# Nanobody mutations at the surface of a colicin D immunity domain

The target is a bacterial colicin D immunity protein domain-containing protein: MTKREQLYYLLEAFKRGEYDIPTFCEAYQDVFYPDIPYDELTHSELAVFDALGEVVARFSPHEDDFKACPGFYRTAKEIEAAIQKASSDLSKQS

The starting binder is a nanobody (VHH): QVQLQESGGGLVQAGGSLRLSCAASGSTIGDDPVGWYRQAPGKQREFVAISYDGKEFYAGSVKGRFTISRDNAKNTVYLQMNSLEPEDTAVYYCNVIVRRRQYWGQGTQVTVSA

The predicted pose of the binder on its target:
């Protein structure tokens, strides 16, 4: 599978309930980073996947992280919303 | 690709001090977010400190006693721990986020005896 195919697969697999949030975040980082697939993705696709990657990189399931450093960490609900936004944005580009 | 090596842990009596080091290789840390976390046996992982965007944040339980710092010339993150208490006993982990990917050290044991 190309990296592009793997990225779309992860979005669909999450939608099907095959990944929990922590597992999705780990898998996403392994596919998209550090070797960003510039030659496989459009500029618009790159912008969507990079924005998702920024949110994913800051995921924390721990309440004390949020209390100690407001605004840095991202909750599981924020990751889920970012995945849904990424899927919506990608569907509008066809 | 980025590897983190923690050191400086050990056994110390209450009231003592330790300085933990976290040496990075494979990439320059620079301004990237860096942090320290700890986990004692039978407890949930606990936030200790983070340095992010020129700012430093601490858990309430360590504020005023612990200081996070970095030395970019050595590509190393530090945690200065003063006035140590038995409840500070834990495995301490450093963390960095480089190019939107998290990296973790293996942990270093800190034991504070009464």
């Amino acid at each position: 599978m190309t990296k592009r195919e793997q990225l779309y697969y992860l979005l669909e697999a999450f939608k099907r309930g095959e990944y929990d949030i922590p597992t999705f975040c780990e898998a996403y980082q392994d596919v998209f980073y550090p070797d960003i697939p510039y030659d496989e993705l459009t500029h618009s696709e790159l912008a969507v996947f990079d924005a998702l990657g920024e949110v994913v990189a800051r995921f924390s399931p721990h309440e004390d992280d949020f209390k100690a450093c407001p605004g840095f960490y991202r909750t599981a609900k924020e990751i889920e919303a970012a995945i849904q936004k990424a899927s919506s944005d990608l569907s509008k580009q066809s | 690709q980025v590897q983190l090596q923690e050191s400086g842990g050990g056994l110390v009596q209450a009231g003592g001090s330790l300085r933990l080091s976290c040496a990075a290789s494979g990439s320059t840390i620079g301004d990237d977010p860096v942090g320290w976390y700890r986990q004692a046996p039978g407890k949930q992982r606990e936030f200790v400190a983070i340095s992010y965007d020129g700012k430093e944040f601490y858990a309430g339980s360590v504020k005023g006693r612990f200081t996070i710092s970095r030395d970019n010339a050595k590509n190393t993150v530090y945690l200065q721990m003063n006035s140590l208490e038995p409840e500070d006993t834990a495995v301490y982990y450093c963390n960095v986020i480089v190019r939107r990917r998290q990296y973790w050290g293996q942990g270093t044991q800190v034991t504070v005896s009464a």

The site combines acidic helical residues of the target (D30, D50, E54, D64, D65) with loops bearing Y33, C69, F72 and Y73. The binder's CDR1 and CDR2 meet target F72, its framework lies against D64, D65 and Y73, and its CDR3 reaches from Q29 to A57. Residues are numbered sequentially along each chain, not by an antibody scheme.

All structures and binding outcomes here are computational predictions, and none comes from an experiment. Each design is made from and compared with the template, the best sequence up to that point.

Design 1. The mutations are I to L at position 50, Y to N at 52 and R to S at 101. Binder I50 rests on target C69 and F72, binder Y52 on F72, and binder R101 pairs with target D30. The combination is predicted to impair binding severely. No reliable pose emerges. Loss of an aromatic contact, loss of a charge and altered branching could each contribute.

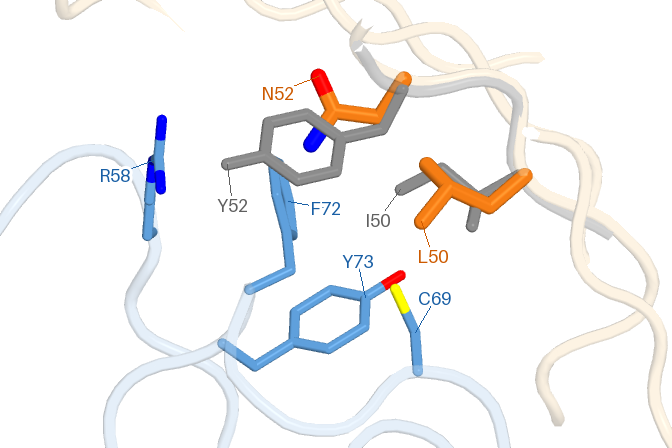
I50L and Y52N are overlaid on the template's pose near target C69, F72 and Y73, with old side chains gray, new ones orange and target residues blue. The close-ups each come from a single predicted structure, whose polar contacts are dashed; a bond that most other predictions lack is treated as absent in the text.

Design 2. The binder changes from Y to F at position 58, R to L at 100 and R to M at 101. Its Y58 grazes target A68, while its R100 and R101 form salt bridges with target D50 and D30, respectively. Predicted binding is greatly impaired, and the complex cannot be modelled with confidence. Removing positive charge opposite acidic residues is a plausible cause, though no mutation is isolated.

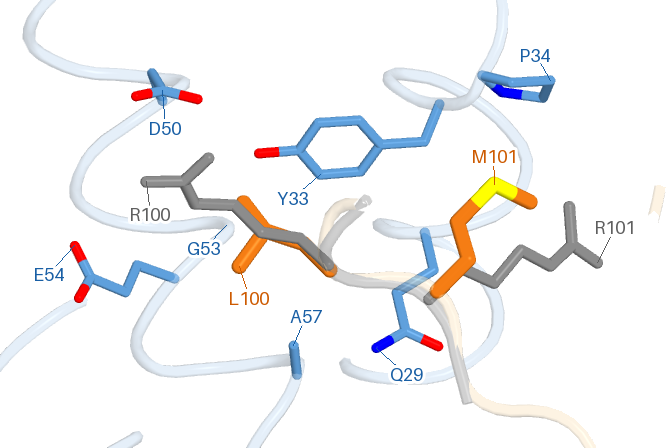
R100L and R101M are overlaid on the template's pose near target Y33, D50 and E54.

Design 3. R to K at position 101 replaces the binder's salt-bridge partner for target D30. This is predicted to improve binding, and the design becomes the template. Binder K101 retains the bridge and also lies against target Y33. Lysine's slimmer tip may let its aliphatic chain approach the ring.

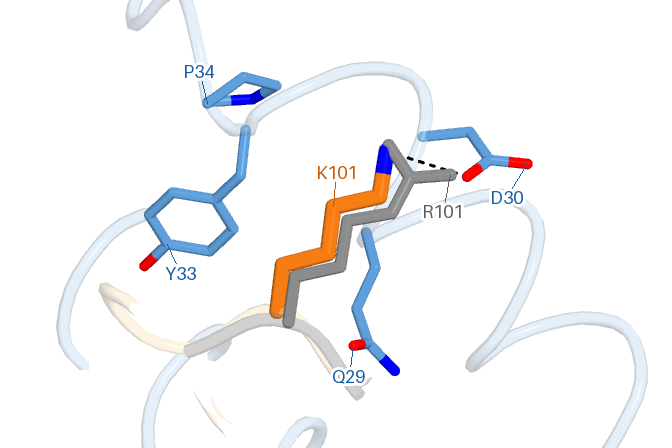
R101K is shown with target Q29, D30, Y33 and P34.

Design 4. R to N at position 100 replaces a residue that now bridges to target D50 and E54 and contacts Y33 and G53. A large impairment of binding is predicted. Binder N100 hydrogen bonds to target Y33 and reaches A57, but the salt bridges disappear. Binder F47 also gains target C69 while losing D64 and Y73, suggesting a less favorable seating of the whole nanobody.

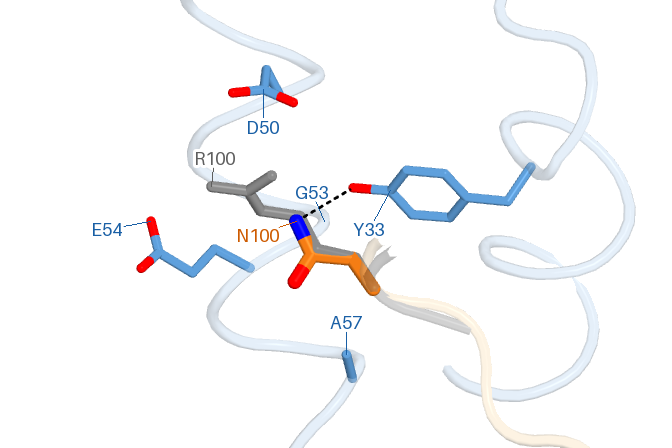
R100N is shown with target Y33, D50, E54 and A57.

Design 5. The mutations are F to I at position 57, K to I at 101 and Q to M at 102. Binder F57 touches target C69, binder K101 engages target D30 and Y33, and binder Q102 hydrogen bonds with target Q29 and A57. Together they are predicted to impair binding sharply, leaving no dependable pose. The new side chains offer neither a ring nor polar partners, and the separate costs are unknown.

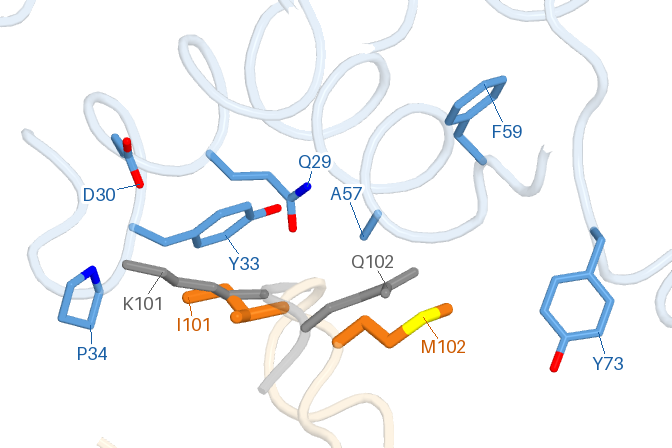
K101I and Q102M are shown with target Q29, D30, Y33 and A57.

Design 6. I to A at position 50 shortens a side chain that contacts target C69 and F72. The prediction is severely impaired binding, with the binder's placement uncertain. A methyl group probably leaves too much of this hydrophobic patch uncovered.

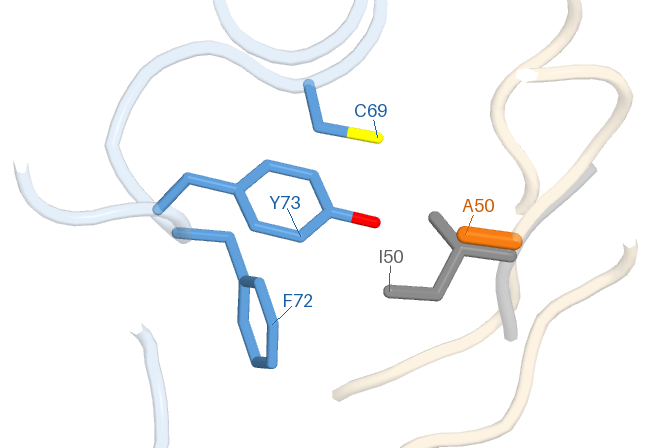
I50A is shown with target C69, F72 and Y73.

Design 7. This design combines Y to F at position 52, Y to F at 58 and R to G at 100. Binder Y52 lies on target C69 and F72, binder Y58 skims target A68, and binder R100 pairs with target D50 and E54. Binding is predicted to be greatly impaired, and no credible complex results. Glycine removes an entire side chain and may loosen CDR3, although the lost tyrosine hydroxyls could also matter.

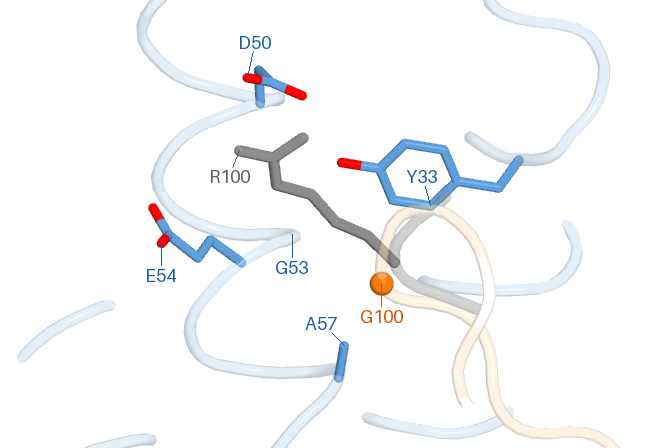
R100G is overlaid on the template's pose near target Y33, D50 and E54.

Design 8. R to N at position 99 alters a residue that only brushes target Y33. Predicted binding is essentially unchanged, so the template stays. Binder N99 is equally peripheral, which probably explains why its charge matters little.

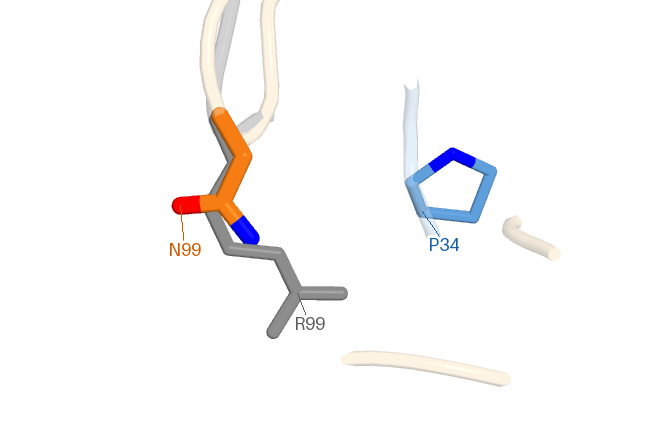
R99N is shown with target P34.

Design 9. I to V at position 97 trims a side chain in contact with target A57 and F72. The mutation is predicted to impair binding heavily, and the pose becomes unreliable. Valine is just one carbon smaller, suggesting that isoleucine's full reach is needed to connect the target's helix and loop.

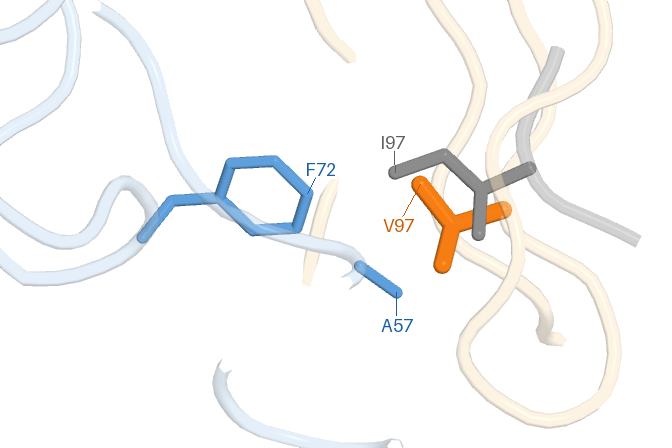
I97V is shown with target A57 and F72.

Design 10. The mutations are P to R at position 33, F to P at 57 and Y to F at 58. Binder P33 sits against target F72, binder F57 against target C69, and binder Y58 at the edge of target A68. Severely impaired binding is predicted, without a trustworthy pose. Arginine may crowd the nonpolar patch, or the new proline may distort the binder's strand.

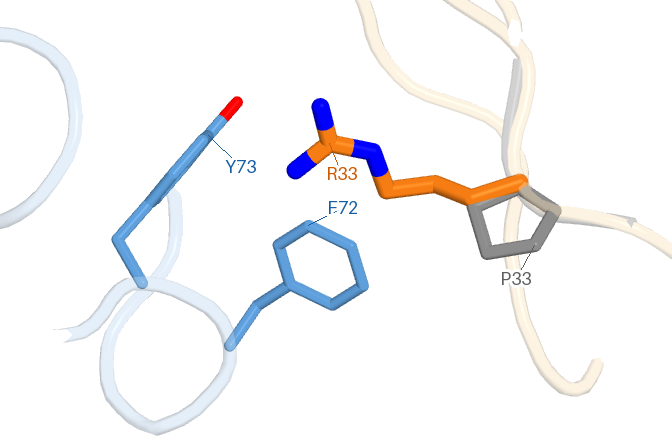
P33R is overlaid on the template's pose near target F72 and Y73.

Design 11. The binder changes from R to N at positions 99 and 100 and from Q to K at 102. Its R99 is marginal to target Y33, its R100 bridges to target D50 and E54, and its Q102 hydrogen bonds with target Q29 and A57. The set is predicted to improve binding, and all three mutations enter the template. Binder N100 hydrogen bonds to target Y33, makes a backbone hydrogen bond with Q29, and fits against G53, E54 and A57. Binder K102 hydrogen bonds to the backbone of target F59. Alone, N99 is neutral and N100 strongly unfavorable, so K102 may anchor the loop in a way that suits N100. K102 is not tested separately.

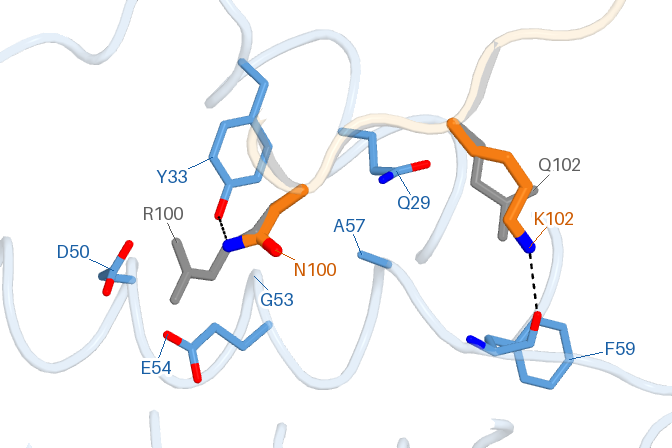
R100N and Q102K are shown with target Q29, Y33, A57 and F59.

Design 12. T to D at position 28 changes a CDR1 residue with no persistent target contact. No appreciable change in binding is predicted, and the mutation is not kept. Binder D28 also stays clear of the target. A salt bridge appears between binder R45 and target D64, without evident benefit.

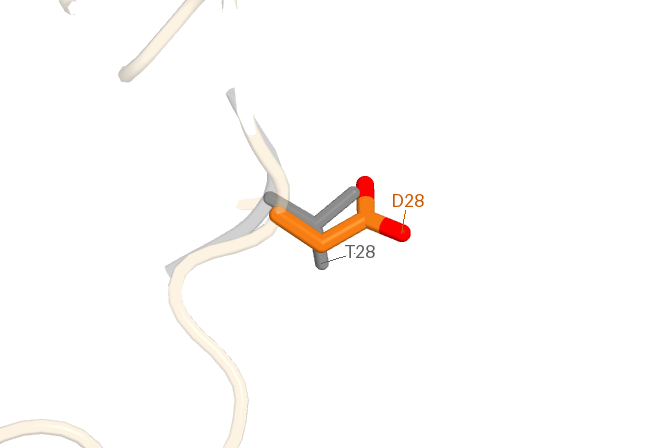
T28D is shown with no target residue close enough to draw.

Design 13. The mutations are I to K at position 50, F to Y at 57 and I to V at 97. Binder I50 contacts target C69 and F72, binder F57 contacts C69, and binder I97 contacts A57 and F72. This design is predicted to impair binding substantially. Binder K50 turns to target D65 and Y73, and binder Y57 hydrogen bonds to target D64. Binder V97 no longer reaches target A57, and the framework loses its hydrogen bonds to target D64 and Y73. The new polar contacts apparently fail to compensate for the shifted pose, though V97 is already damaging alone.

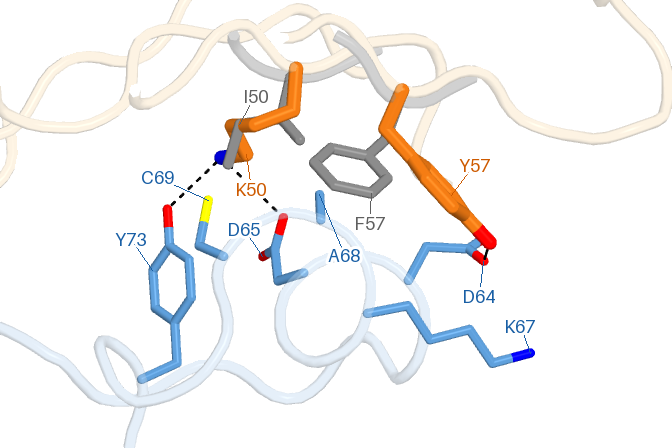
I50K and F57Y are shown near target D64, D65 and Y73, with the old binder overlaid on the new pose.

Design 14. This design combines I to F at position 50, Y to W at 52 and Y to F at 58. Binder I50 and Y52 both lie on target C69 and F72, while binder Y58 grazes target A68. Improved binding is predicted, and the template takes all three mutations. Binder F50 retains its partners, W52 covers target G71 and F72, and binder F58 remains peripheral. In the framework, R45 gains a bridge to target D64 and F47 reaches target C69. Larger rings probably cover this loop more fully, but the gain belongs to the set.

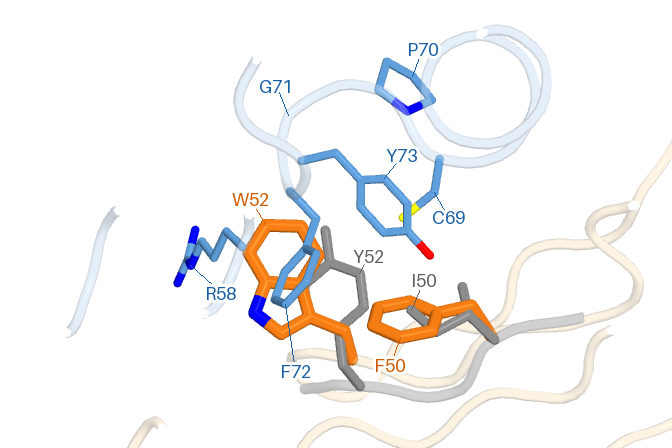
Y52W and I50F are shown with target C69, G71, F72 and Y73.

Design 15. The mutations are W to Y at position 52, N to L at 100 and Y to R at 103. Binder W52 covers target G71 and F72, binder N100 hydrogen bonds with target Q29 and Y33, and binder Y103 skims target P34. Predicted binding is greatly impaired. Binder Y52 misses target G71, binder L100 loses target Y33 and A57, and R103 makes no lasting contact. The losses at 52 and 100 are the likelier causes, since leucine's side chain cannot hydrogen bond and tyrosine covers less surface.

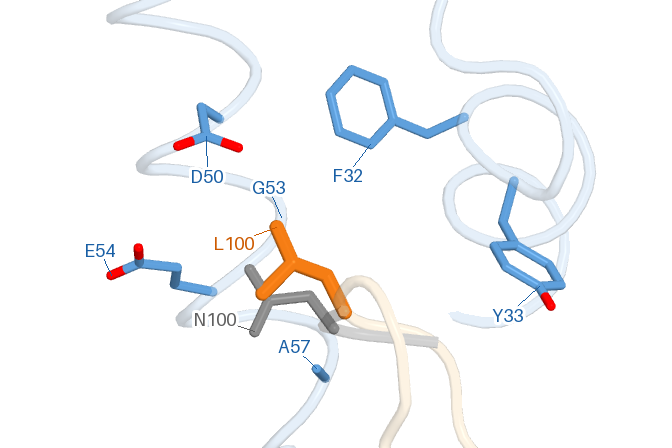
N100L is shown with target Y33, G53, E54 and A57.

Design 16. Y to D at position 103 replaces a ring in slight contact with target P34. Binding is predicted to stay about the same, and the template is retained. Binder D103 has no steady partner. The binder loses the N100 hydrogen bond to target Y33 and the K101 bridge to target D30, while its Q1 reaches target P34 and its K102 backbone bonds to target Q29. These changes may offset one another.

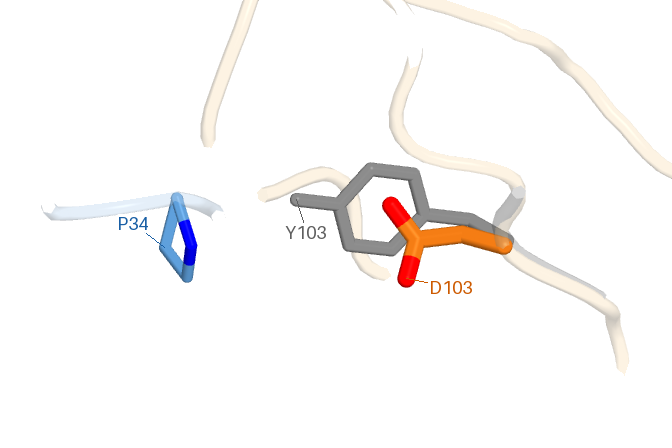
Y103D is shown with target P34.

Design 17. F to L at position 50 replaces the ring lying on target C69 and F72. The mutation is predicted to impair binding severely, so it is not kept. Binder L50 touches the same residues, and binder N100 loses target A57. These contacts explain little of so large an effect, but leucine may fill the space less well than phenylalanine.

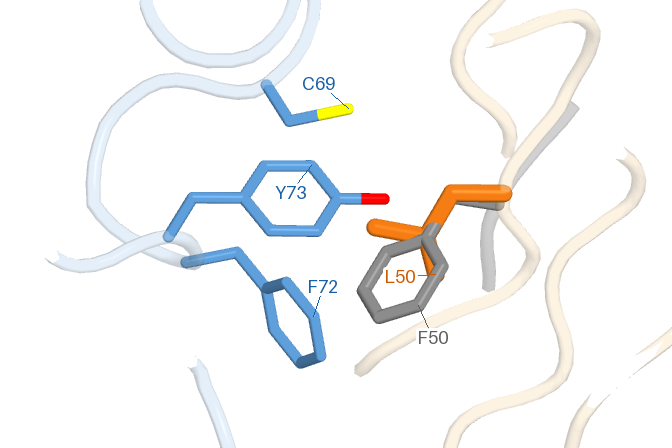
F50L is shown with target C69, F72 and Y73.

Design 14 is the best overall, with a confidently modelled interface and predicted binding far better than that of the start. It carries F50, W52, F58, N99, N100, K101 and K102.

Its sequence is: QVQLQESGGGLVQAGGSLRLSCAASGSTIGDDPVGWYRQAPGKQREFVAFSWDGKEFFAGSVKGRFTISRDNAKNTVYLQMNSLEPEDTAVYYCNVIVNNKKYWGQGTQVTVSA

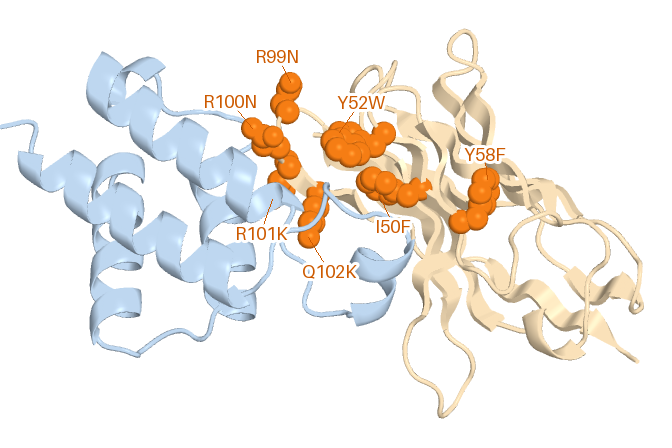
The final complex has the target in pale blue and the binder in pale orange, with side chains that differ from the start as orange spheres.

The predictions favor close hydrophobic coverage of the target's C69–F72 loop by binder P33, F50, W52, F57 and I97. Shape appears to matter: F50 together with W52 fares best, whereas alanine or leucine at 50 and valine at 97 fare poorly. Binder Y37, R45 and F47, never mutated here, complete this side of the interface against target D64, D65 and Y73.

In CDR3, the predictions favor polar side chains, with lysine at 101 facing target D30 and Y33. Position 100 suits arginine near target D50 and E54, or asparagine when accompanied by N99 and K102. Positions 28, 99 and 103 tolerate the single mutations tried. The changes to avoid are shrinking the hydrophobic contacts around target F72, placing charged side chains on that patch, and making binder positions 100 to 102 nonpolar, although the last two are seen only in combined mutations.